# Designing a minibinder for a bacterial DNA methyltransferase

The target is a bacterial methylated-DNA--[protein]-cysteine S-methyltransferase.

Target sequence: MRLTWLDEVLVALDFDAVQSGAESMDVAAWMMPTLDWLAAYCSAGSLAPFPEMKPPEMKPKGTAFQRKVWAELLHIPWGESITYAELARRVASSPRAVGGALRANPLPIFIPCHRVVAASGLGGYAGASELGQARKRWLLQHEGGSTRV

Starting binder: LTITWRLEPVEDPPDGDPNPYRMIGIIVDDDGRVSIVVLVVRLVVRETRNDDDRPVYTMDMAILN

A model of the two together, with the target as the first chain:
Amino acid sequence: MRLTWLDEVLVALDFDAVQSGAESMDVAAWMMPTLDWLAAYCSAGSLAPFPEMKPPEMKPKGTAFQRKVWAELLHIPWGESITYAELARRVASSPRAVGGALRANPLPIFIPCHRVVAASGLGGYAGASELGQARKRWLLQHEGGSTRV
Amino acid sequence: LTITWRLEPVEDPPDGDPNPYRMIGIIVDDDGRVSIVVLVVRLVVRETRNDDDRPVYTMDMAILN
């Protein structure tokens, strides 16, 4: 996966980025809060409870509507989910419109679009790739497991 | 319970390939028991320029275990 910063602020996560070169600079100290958060997220549920709810500073690029939807996602706690209809109500929109904004999320995991589910509980949104649906399922299962201890 | 993560460069990278790191998680439970988690990851950090000639930093991460 690839993480992207602009002005030392996290702006994107891309799962499908292909590593193309061998040359690398050192990891900067200002990158570490993002790495620490991500490592804590991956370690939660199997080893320890998630130690922090607040993500690193982020500036996802998008329309005013997209940013409104993404900001609302940050209120959904770890191990919880809401429906597309409920999210649509919170932002005074439609399930189709919020579904589009969720697909445009540049910072998956950090902005928890995976916590929005269909009312049927089938674990996803229509039209997602098999890989995208598998990732969403893994993230939901990972978060659901952390409450058992 | 506390979790602390540390990155250490691998001194003998396989095939002279770029900069694998060990991510070392130190976990201390409420009883003071210590557990250690180690992942081997490839991190490739680059600086590029966007259309506004501002520096953009990228990090490519892959688990190598």
């Amino acid at each position: 996966m690839r993480l992207t910063w602009l002005d030392e602020v996290l702006v994107a996560l891309d799962f499908d980025a292909v590593q193309s070169g061998a040359e690398s600079m050192d990891v900067a100290a200002w990158m570490m809060p993002t790495l620490d958060w991500l490592a804590a997220y991956c370690s939660a549920g199997s080893l320890a409870p998630f130690p922090e709810m607040k993500p690193p500073e982020m500036k996802p690029k998008g329309t005013a509507f997209q940013r409104k939807v993404w900001a609302e996602l940050l209120h959904i706690p770890w191990g919880e989910s809401i429906t597309y209809a409920e999210l649509a109500r919170r932002v005074a929109s439609s399930p189709r419109a919020v579904g589009g904004a969720l697909r445009a999320n540049p910072l998956p995991i950090f902005i928890p679009c995976h916590r929005v589910v269909a009312a049927s509980g089938l674990g996803g949104y229509a039209g997602a790739s098999e890989l995208g649906q598998a990732r969403k399922r893994w993230l939901l299962q990972h978060e659901g497991g952390s409450t058992r201890v | 319970l506390t979790i602390t993560w540390r990155l250490e460069p691998v001194e003998d990278p396989p095939d002279g390939d770029p900069n694998p790191y060990r991510m070392i998680g130190i976990i201390v439970d409420d009883d003071g028991r210590v557990s250690i988690v180690v992942l081997v990851v490839r991190l490739v950090v680059r600086e590029t320029r966007n259309d506004d000639d501002r520096p953009v930093y990228t990090m490519d991460m892959a688990i190598l275990n």

All structures and outcomes described here are computed predictions, plausible but untested by experiment.

## 1. L7M, T58Y and M59F

Do the binder substitutions L7M, T58Y and M59F favour or disfavour binding? They are predicted to disfavour it, so the starting design remains the running best.

In that design, binder L7 rests on target V27, and binder T58 on target R2 and T4. Binder M59 pairs its backbone with target L3 and nestles among L3, W5, V27, M31 and L35. A rigid phenylalanine may fit that hydrophobic patch poorly, but the candidate has no reliable bound structure to confirm this.

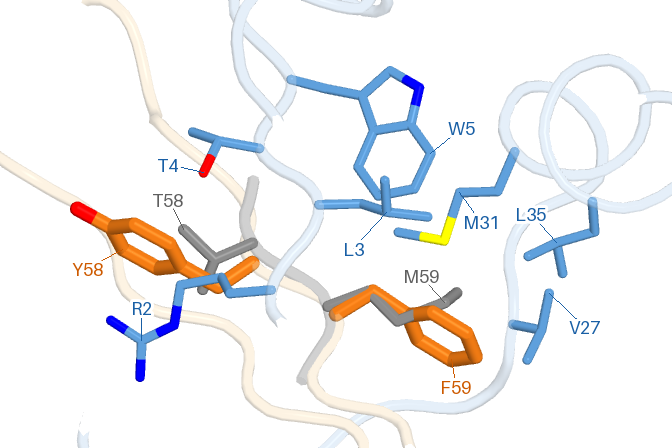
M59F and T58Y, with old side chains in gray, new ones in orange and target residues, including R2, W5 and M31, in blue. These views use one predicted model apiece and draw its polar contacts as dashes; the description keeps to bonds found in a majority of the models.

## 2. R42Y, Y57M and M59F

Were the binder to carry R42Y, Y57M and M59F, how would it fare? It is expected to do worse than the running best.

Before the change, binder R42 touches target Q19, while binder Y57 lies against target W5, M25, W30 and M31. The new side chains cannot be placed with confidence. M59F is again a suspect, though either companion could contribute.

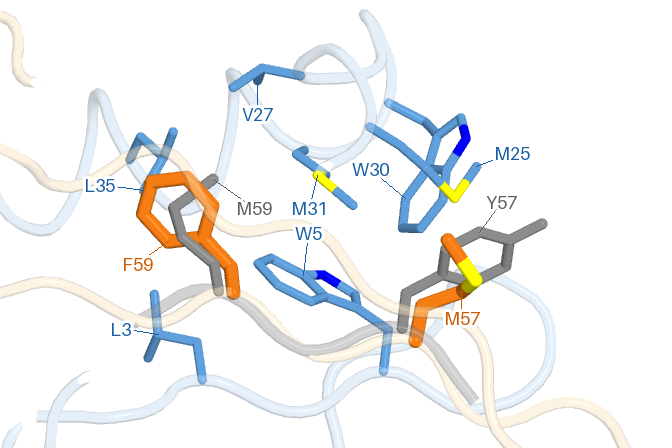
M59F and Y57M beside target W5, M25, W30, M31 and L35.

## 3. R42E, P55E and M61K

Do R42E, P55E and M61K make this a weaker binder? Yes, the prediction is weaker binding.

In the running best, binder R42 meets target Q19, and binder P55 grazes target W5, L6 and D7. Binder M61 holds target M1 through packing and a backbone hydrogen bond. How the candidate docks is uncertain, but like charges might repel: E55 could lie near target D7, and K61 near target R2.

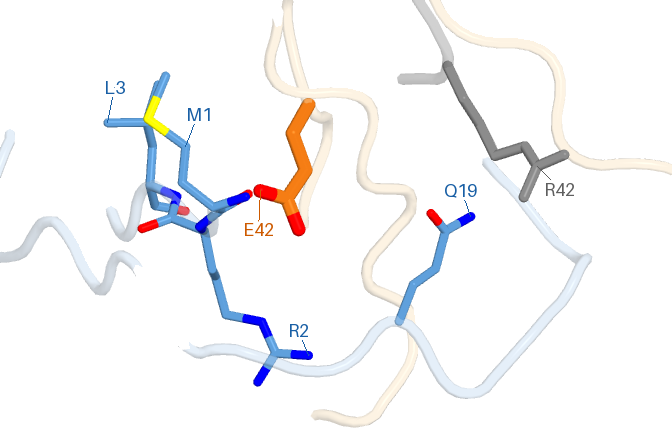
R42E laid onto the earlier design's pose, with target M1, R2, L3 and Q19.

## 4. Y21E, M23I and D60L

Is binding lost with Y21E, M23I and D60L? Yes, predicted binding declines, and no dependable complex emerges.

Binder Y21 has no stable target contact at this stage, and binder M23 only brushes target A39. Binder D60, however, forms a salt bridge with target R2 and leans on Q19. Leucine cannot supply that charge, which may explain part of the decline.

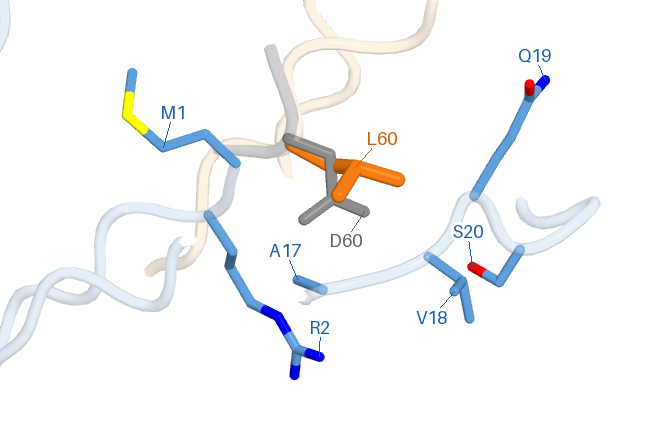
D60L with nearby target residues, including R2, Q19 and S20.

## 5. L1P, Y57T and M59I

Do L1P, Y57T and M59I weaken or strengthen binding? They strengthen it in the model, and this candidate becomes the running best.

Binder T57 and I59 retain the backbone hydrogen bonds to target W5 and L3, respectively. Their side chains cover less ground: T57 meets target W5 and W30, and I59 meets target W5, M31 and L35. Both are beta-branched, a shape that suits strands and may steady the pairing between the proteins.

Binder P1 only skims target P49, where leucine packed, and binder D60 and M61 lose some packing. Meanwhile, binder W5 gains a hydrogen bond to the target's D36 backbone and contact with A40. No single substitution can take the credit from this comparison.

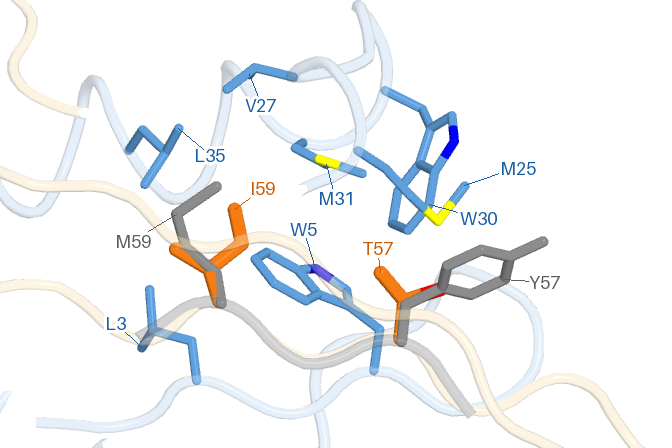
M59I and Y57T against target L3, W5, W30, M31 and L35.

## 6. W5M, N50K and I59F

Do W5M, N50K and I59F help or hinder binding? They are predicted to hinder it greatly, leaving the bound arrangement unresolved.

Methionine lacks the ring NH that lets binder W5 bond to the target's D36 backbone, as well as the broad face it lays on A39 and A40. Binder N50 scarcely reaches target L6. The lost tryptophan and the bulky F59 therefore seem the likelier causes.

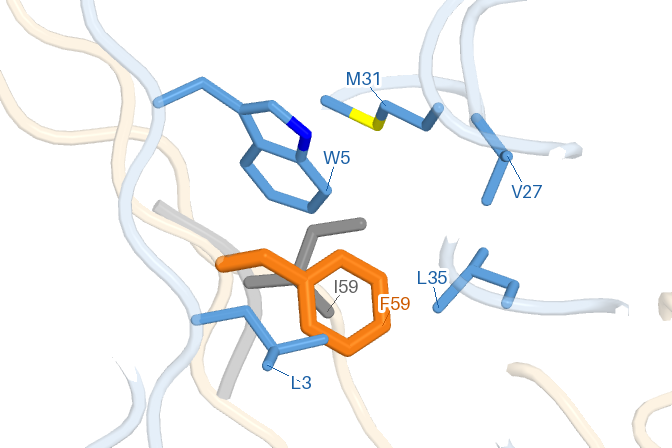
I59F among target L3, W5, V27, M31 and L35.

## 7. V56E

How would the binder fare with V56E alone? It is predicted to fall behind the running best.

Binder V56 lightly touches target T4, W5 and L6. Glutamate settles against T4, but binder N19 and R46 lose their hydrogen bonds to the target backbone at A22 and S20, and binder V44 leaves target S24. Giving up a strand-favouring valine may shift how the whole sheet sits.

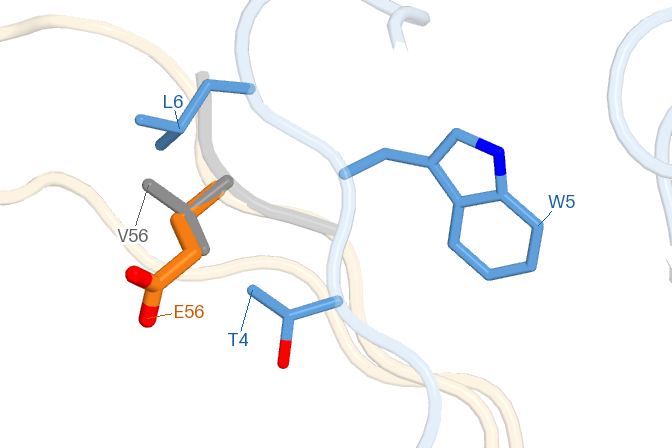
V56E next to target T4, W5 and L6.

## 8. I27D

Does I27D make the binder weaker? Yes, it is computed to bind more weakly.

Binder I27 makes hydrophobic contact with target L47, whereas aspartate finds no lasting partner. Binder M61 regains packing with target M1, but binder I63 parts from target C42, and binder W5 and N19 lose their hydrogen bonds. A charge seems ill suited to this greasy spot.

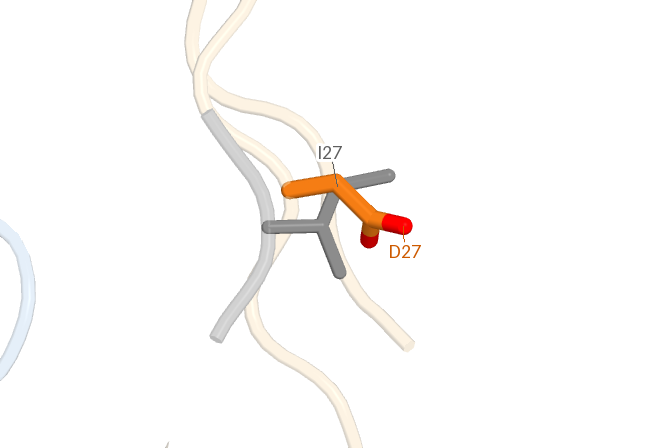
I27D, with the old binder laid onto the new pose and no target residue close enough to draw.

## 9. R54H, I59F and D60Q

Does binding suffer with R54H, I59F and D60Q? Yes, modelled binding drops sharply, with no trustworthy placement on the target.

The running best has salt bridges from binder R54 to target D7 and from binder D60 to target R2. Mostly neutral histidine and uncharged glutamine are poor stand-ins for those partners. Their effects cannot be separated from that of phenylalanine at binder position 59.

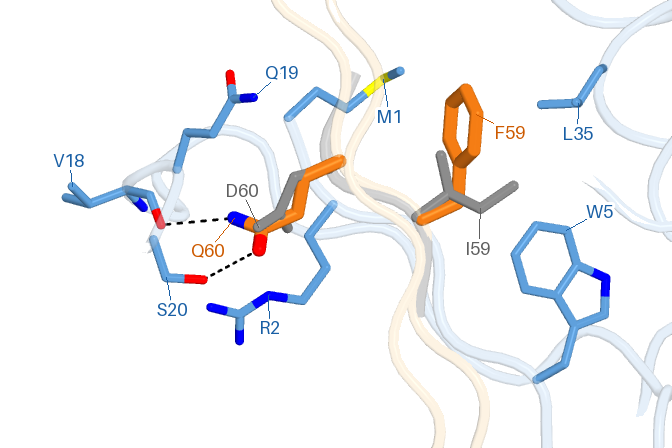
I59F and D60Q with target R2, W5, Q19 and L35.

## 10. D60Q

Does D60Q by itself weaken or strengthen binding? It is predicted to weaken it.

Binder D60 pairs with target R2 and touches Q19. Glutamine is still polar, but it is longer and neutral, and this substitution alone makes the docking uncertain. Together with the candidate containing D60L, that suggests the negative charge matters.

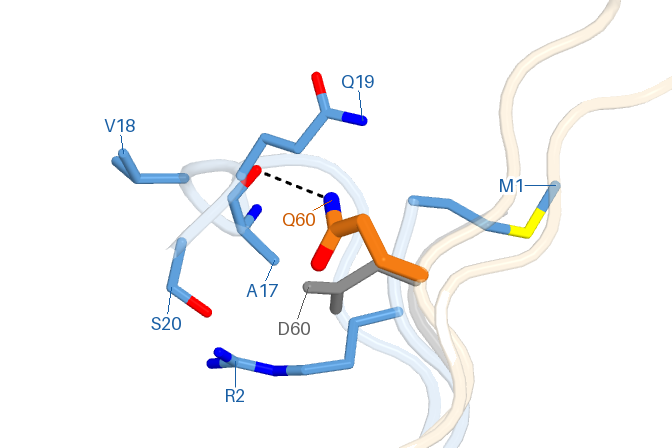
D60Q near target M1, R2, Q19 and S20.

## 11. L39W

Does L39W favour or disfavour binding? It does neither in the prediction, and the running best keeps its leucine.

Binder L39 sits on target A39, while tryptophan reaches target C42 instead. Binder I63 gives up its own contact with C42, binder M23 leaves target L35, and binder W5 loses its hydrogen bond. The larger ring appears to rearrange the packing without a net benefit.

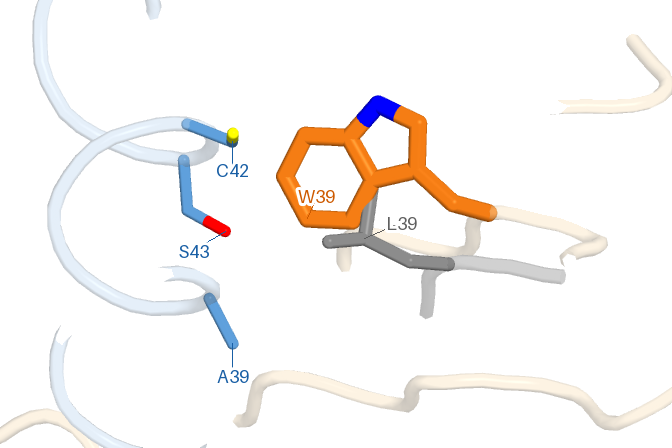
L39W beside target A39, C42 and S43.

## 12. M23L

Were the binder to carry M23L, how would it compare with the running best? It is predicted to do far better, and it takes over that role.

Binder M23 presses on L35 and A39 of the target helix. Leucine only grazes these residues, along with M32 and D36, and binder N19 loses its hydrogen bond to target A22. The contacts do not explain the gain. Perhaps the less flexible leucine lets the neighbouring side chains settle more comfortably.

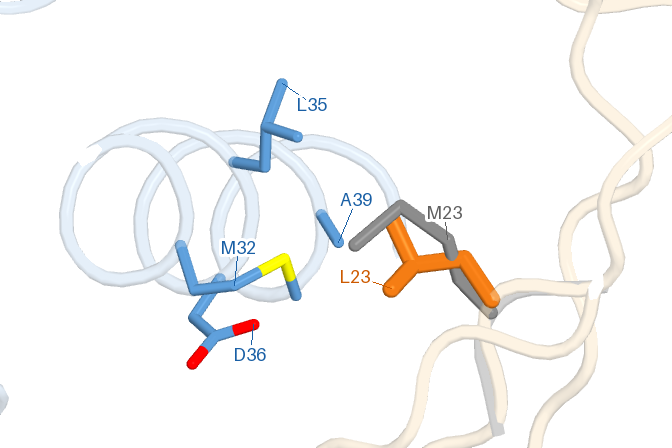
M23L facing target M32, L35, D36 and A39.

## 13. R46Y

Does R46Y make for a weaker binder? Yes, it is expected to be much weaker.

Binder R46 rests against target A22. Tyrosine instead touches target S20 and hydrogen bonds to R2. Elsewhere, binder W5 gains target S43, but binder L39, V44 and V45 lose contact with target A39, Q19 and V27, respectively. The new hydrogen bond may come at the expense of the wider fit.

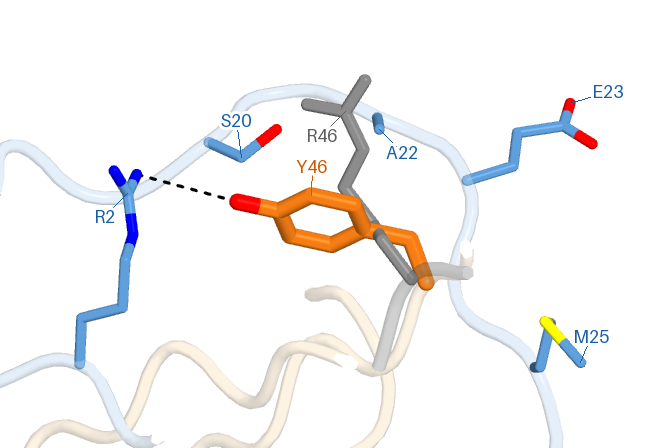
R46Y with target R2, S20, A22, E23 and M25.

## 14. V44T

Is binding lost with V44T? Yes, computed binding falls steeply.

Binder V44 lies against both Q19 and S24 in a target loop, and threonine keeps only S24. The side chains are almost the same shape, with a hydroxyl replacing a methyl. Partly burying that hydroxyl without a hydrogen bond partner could be costly, even beside polar target residues.

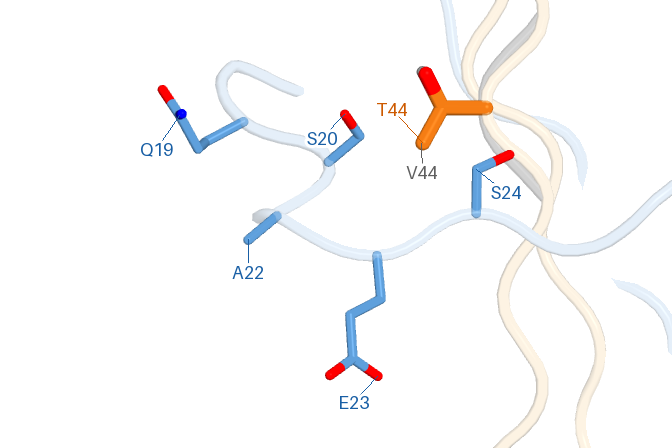
V44T beside target Q19, S20, A22, E23 and S24.

## 15. T4V, D15N and T48V

Do T4V, D15N and T48V weaken or strengthen binding? They weaken it greatly in the model.

None of these binder positions steadily touches the target, before or after. Yet binder V44 loses target Q19 and binder T57 stops packing against target W5, while binder W5 picks up target S43. The effect seems indirect, and the contacts do not reveal its source.

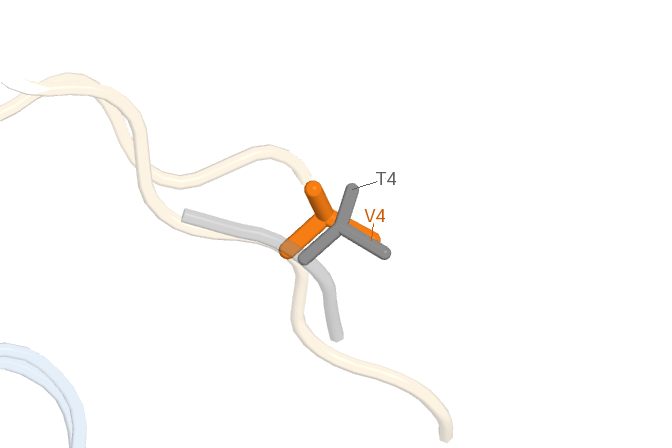
T4V, with no target residue near enough to be shown.

## 16. T57Y

Does T57Y, a return to the starting residue, favour or disfavour binding? It is predicted to disfavour it strongly.

Binder T57 tucks against target W5 and W30. Tyrosine keeps the backbone hydrogen bond and the W30 contact, but trades packing against target W5 for M25 and M31. Binder Y21, E47 and R54 also lose packing with target V27, M25 and D7, respectively. This isolates a preference for threonine in the current design, possibly because the large ring displaces its neighbours.

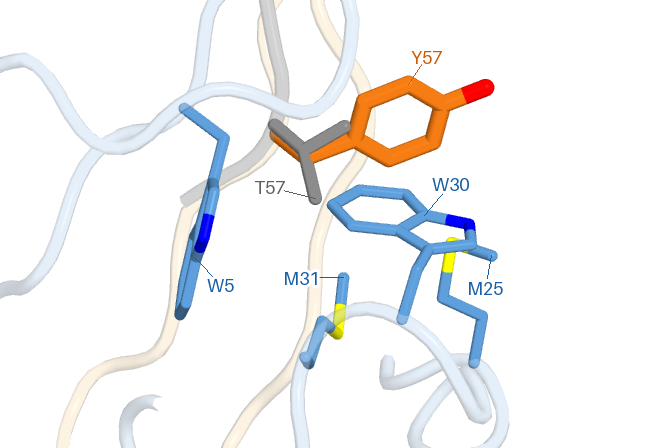
T57Y against target W5, M25, W30 and M31.

## 17. P20L, I27V and V28T

How would a binder with P20L, I27V and V28T fare? It is expected to do better, and it becomes the running best.

Binder positions 20 and 28 have no stable target contact in either design. The shorter V27 only brushes target L47, and binder V37 now packs there, so L47 keeps a hydrophobic partner. Binder Y21 loses target V27. Replacing proline might make the strand more regular, but the separate contributions are unknown.

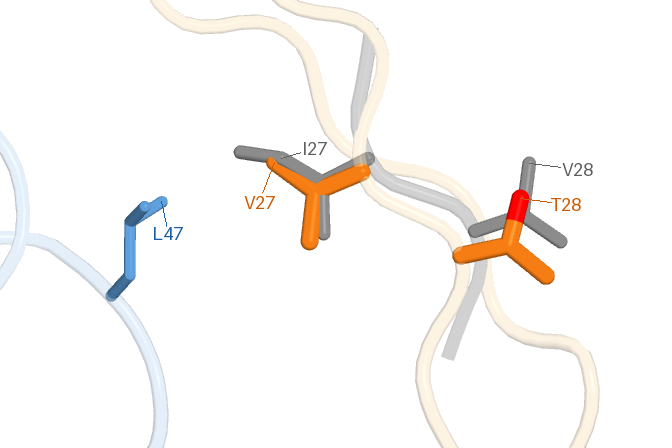
I27V and V28T with target L47.

## 18. I3M, R42E and R46F

Do I3M, R42E and R46F leave the binder weaker? Yes, predicted binding is weaker, so they are not kept.

Binder I3 contacts target P51 and M53, while methionine exchanges M53 for A40. Both binder arginines skim the target loop around G21. Their replacements differ: E42 has no steady contact, and F46 lies on target S20. Binder D60 gains a hydrogen bond to the target's S20 backbone, but binder W5 loses its bond to target D36, and binder E47 and R54 lose packing. Those losses may outweigh the gains.

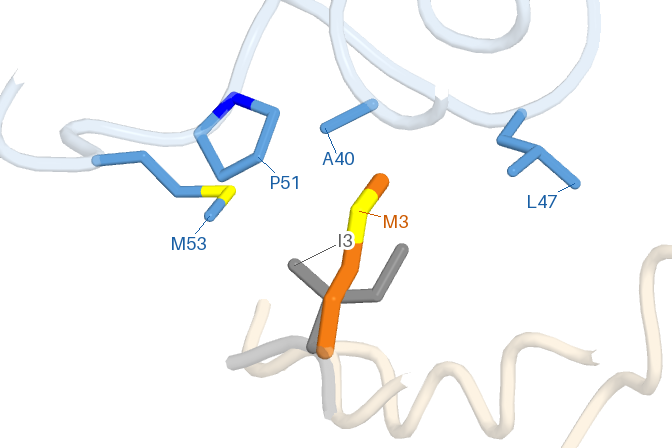
I3M near target A40, L47, P51 and M53.

## The resulting design

The overall best is candidate 17, which carries L1P, P20L, M23L, I27V, V28T, Y57T and M59I. It is predicted to bind far better than the starting design, with a confidently modelled interface.

Final sequence: PTITWRLEPVEDPPDGDPNLYRLIGIVTDDDGRVSIVVLVVRLVVRETRNDDDRPVTTIDMAILN

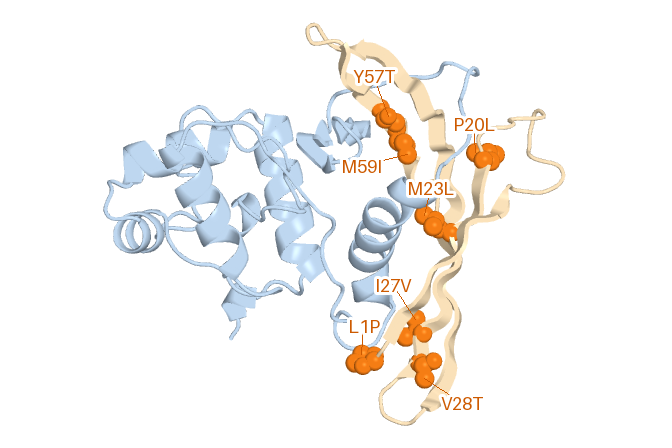
The final complex, with the target in pale blue, the binder in pale orange and side chains that differ from the start as orange spheres.

## What this target wants from a binder

The predictions favour an interface built on backbone pairing. Binder P55, T57, I59 and M61 hydrogen bond to target D7, W5, L3 and M1, and binder V45 pairs with target M25. Compact, beta-branched side chains suit binder positions 57 and 59, beside target W5, W30, M31 and L35. Flanking them, binder D60 and R54 complement the charges of target R2 and D7, with the evidence clearest for D60.

Around this core, the predictions favour mostly hydrophobic contacts. Binder W5, L23 and L39 face the target helix around A39, with leucine much preferred to methionine at 23. Binder V44 meets target S24, while binder V37 and I3 cover target L47, P51 and M53.

On the binder, the predictions argue against tyrosine at 46 or 57, threonine at 44, aspartate at 27, glutamate at 56 and losing the charge at 60. Phenylalanine at 59 is also suspect: every candidate carrying it fares worse, although it is never tested alone.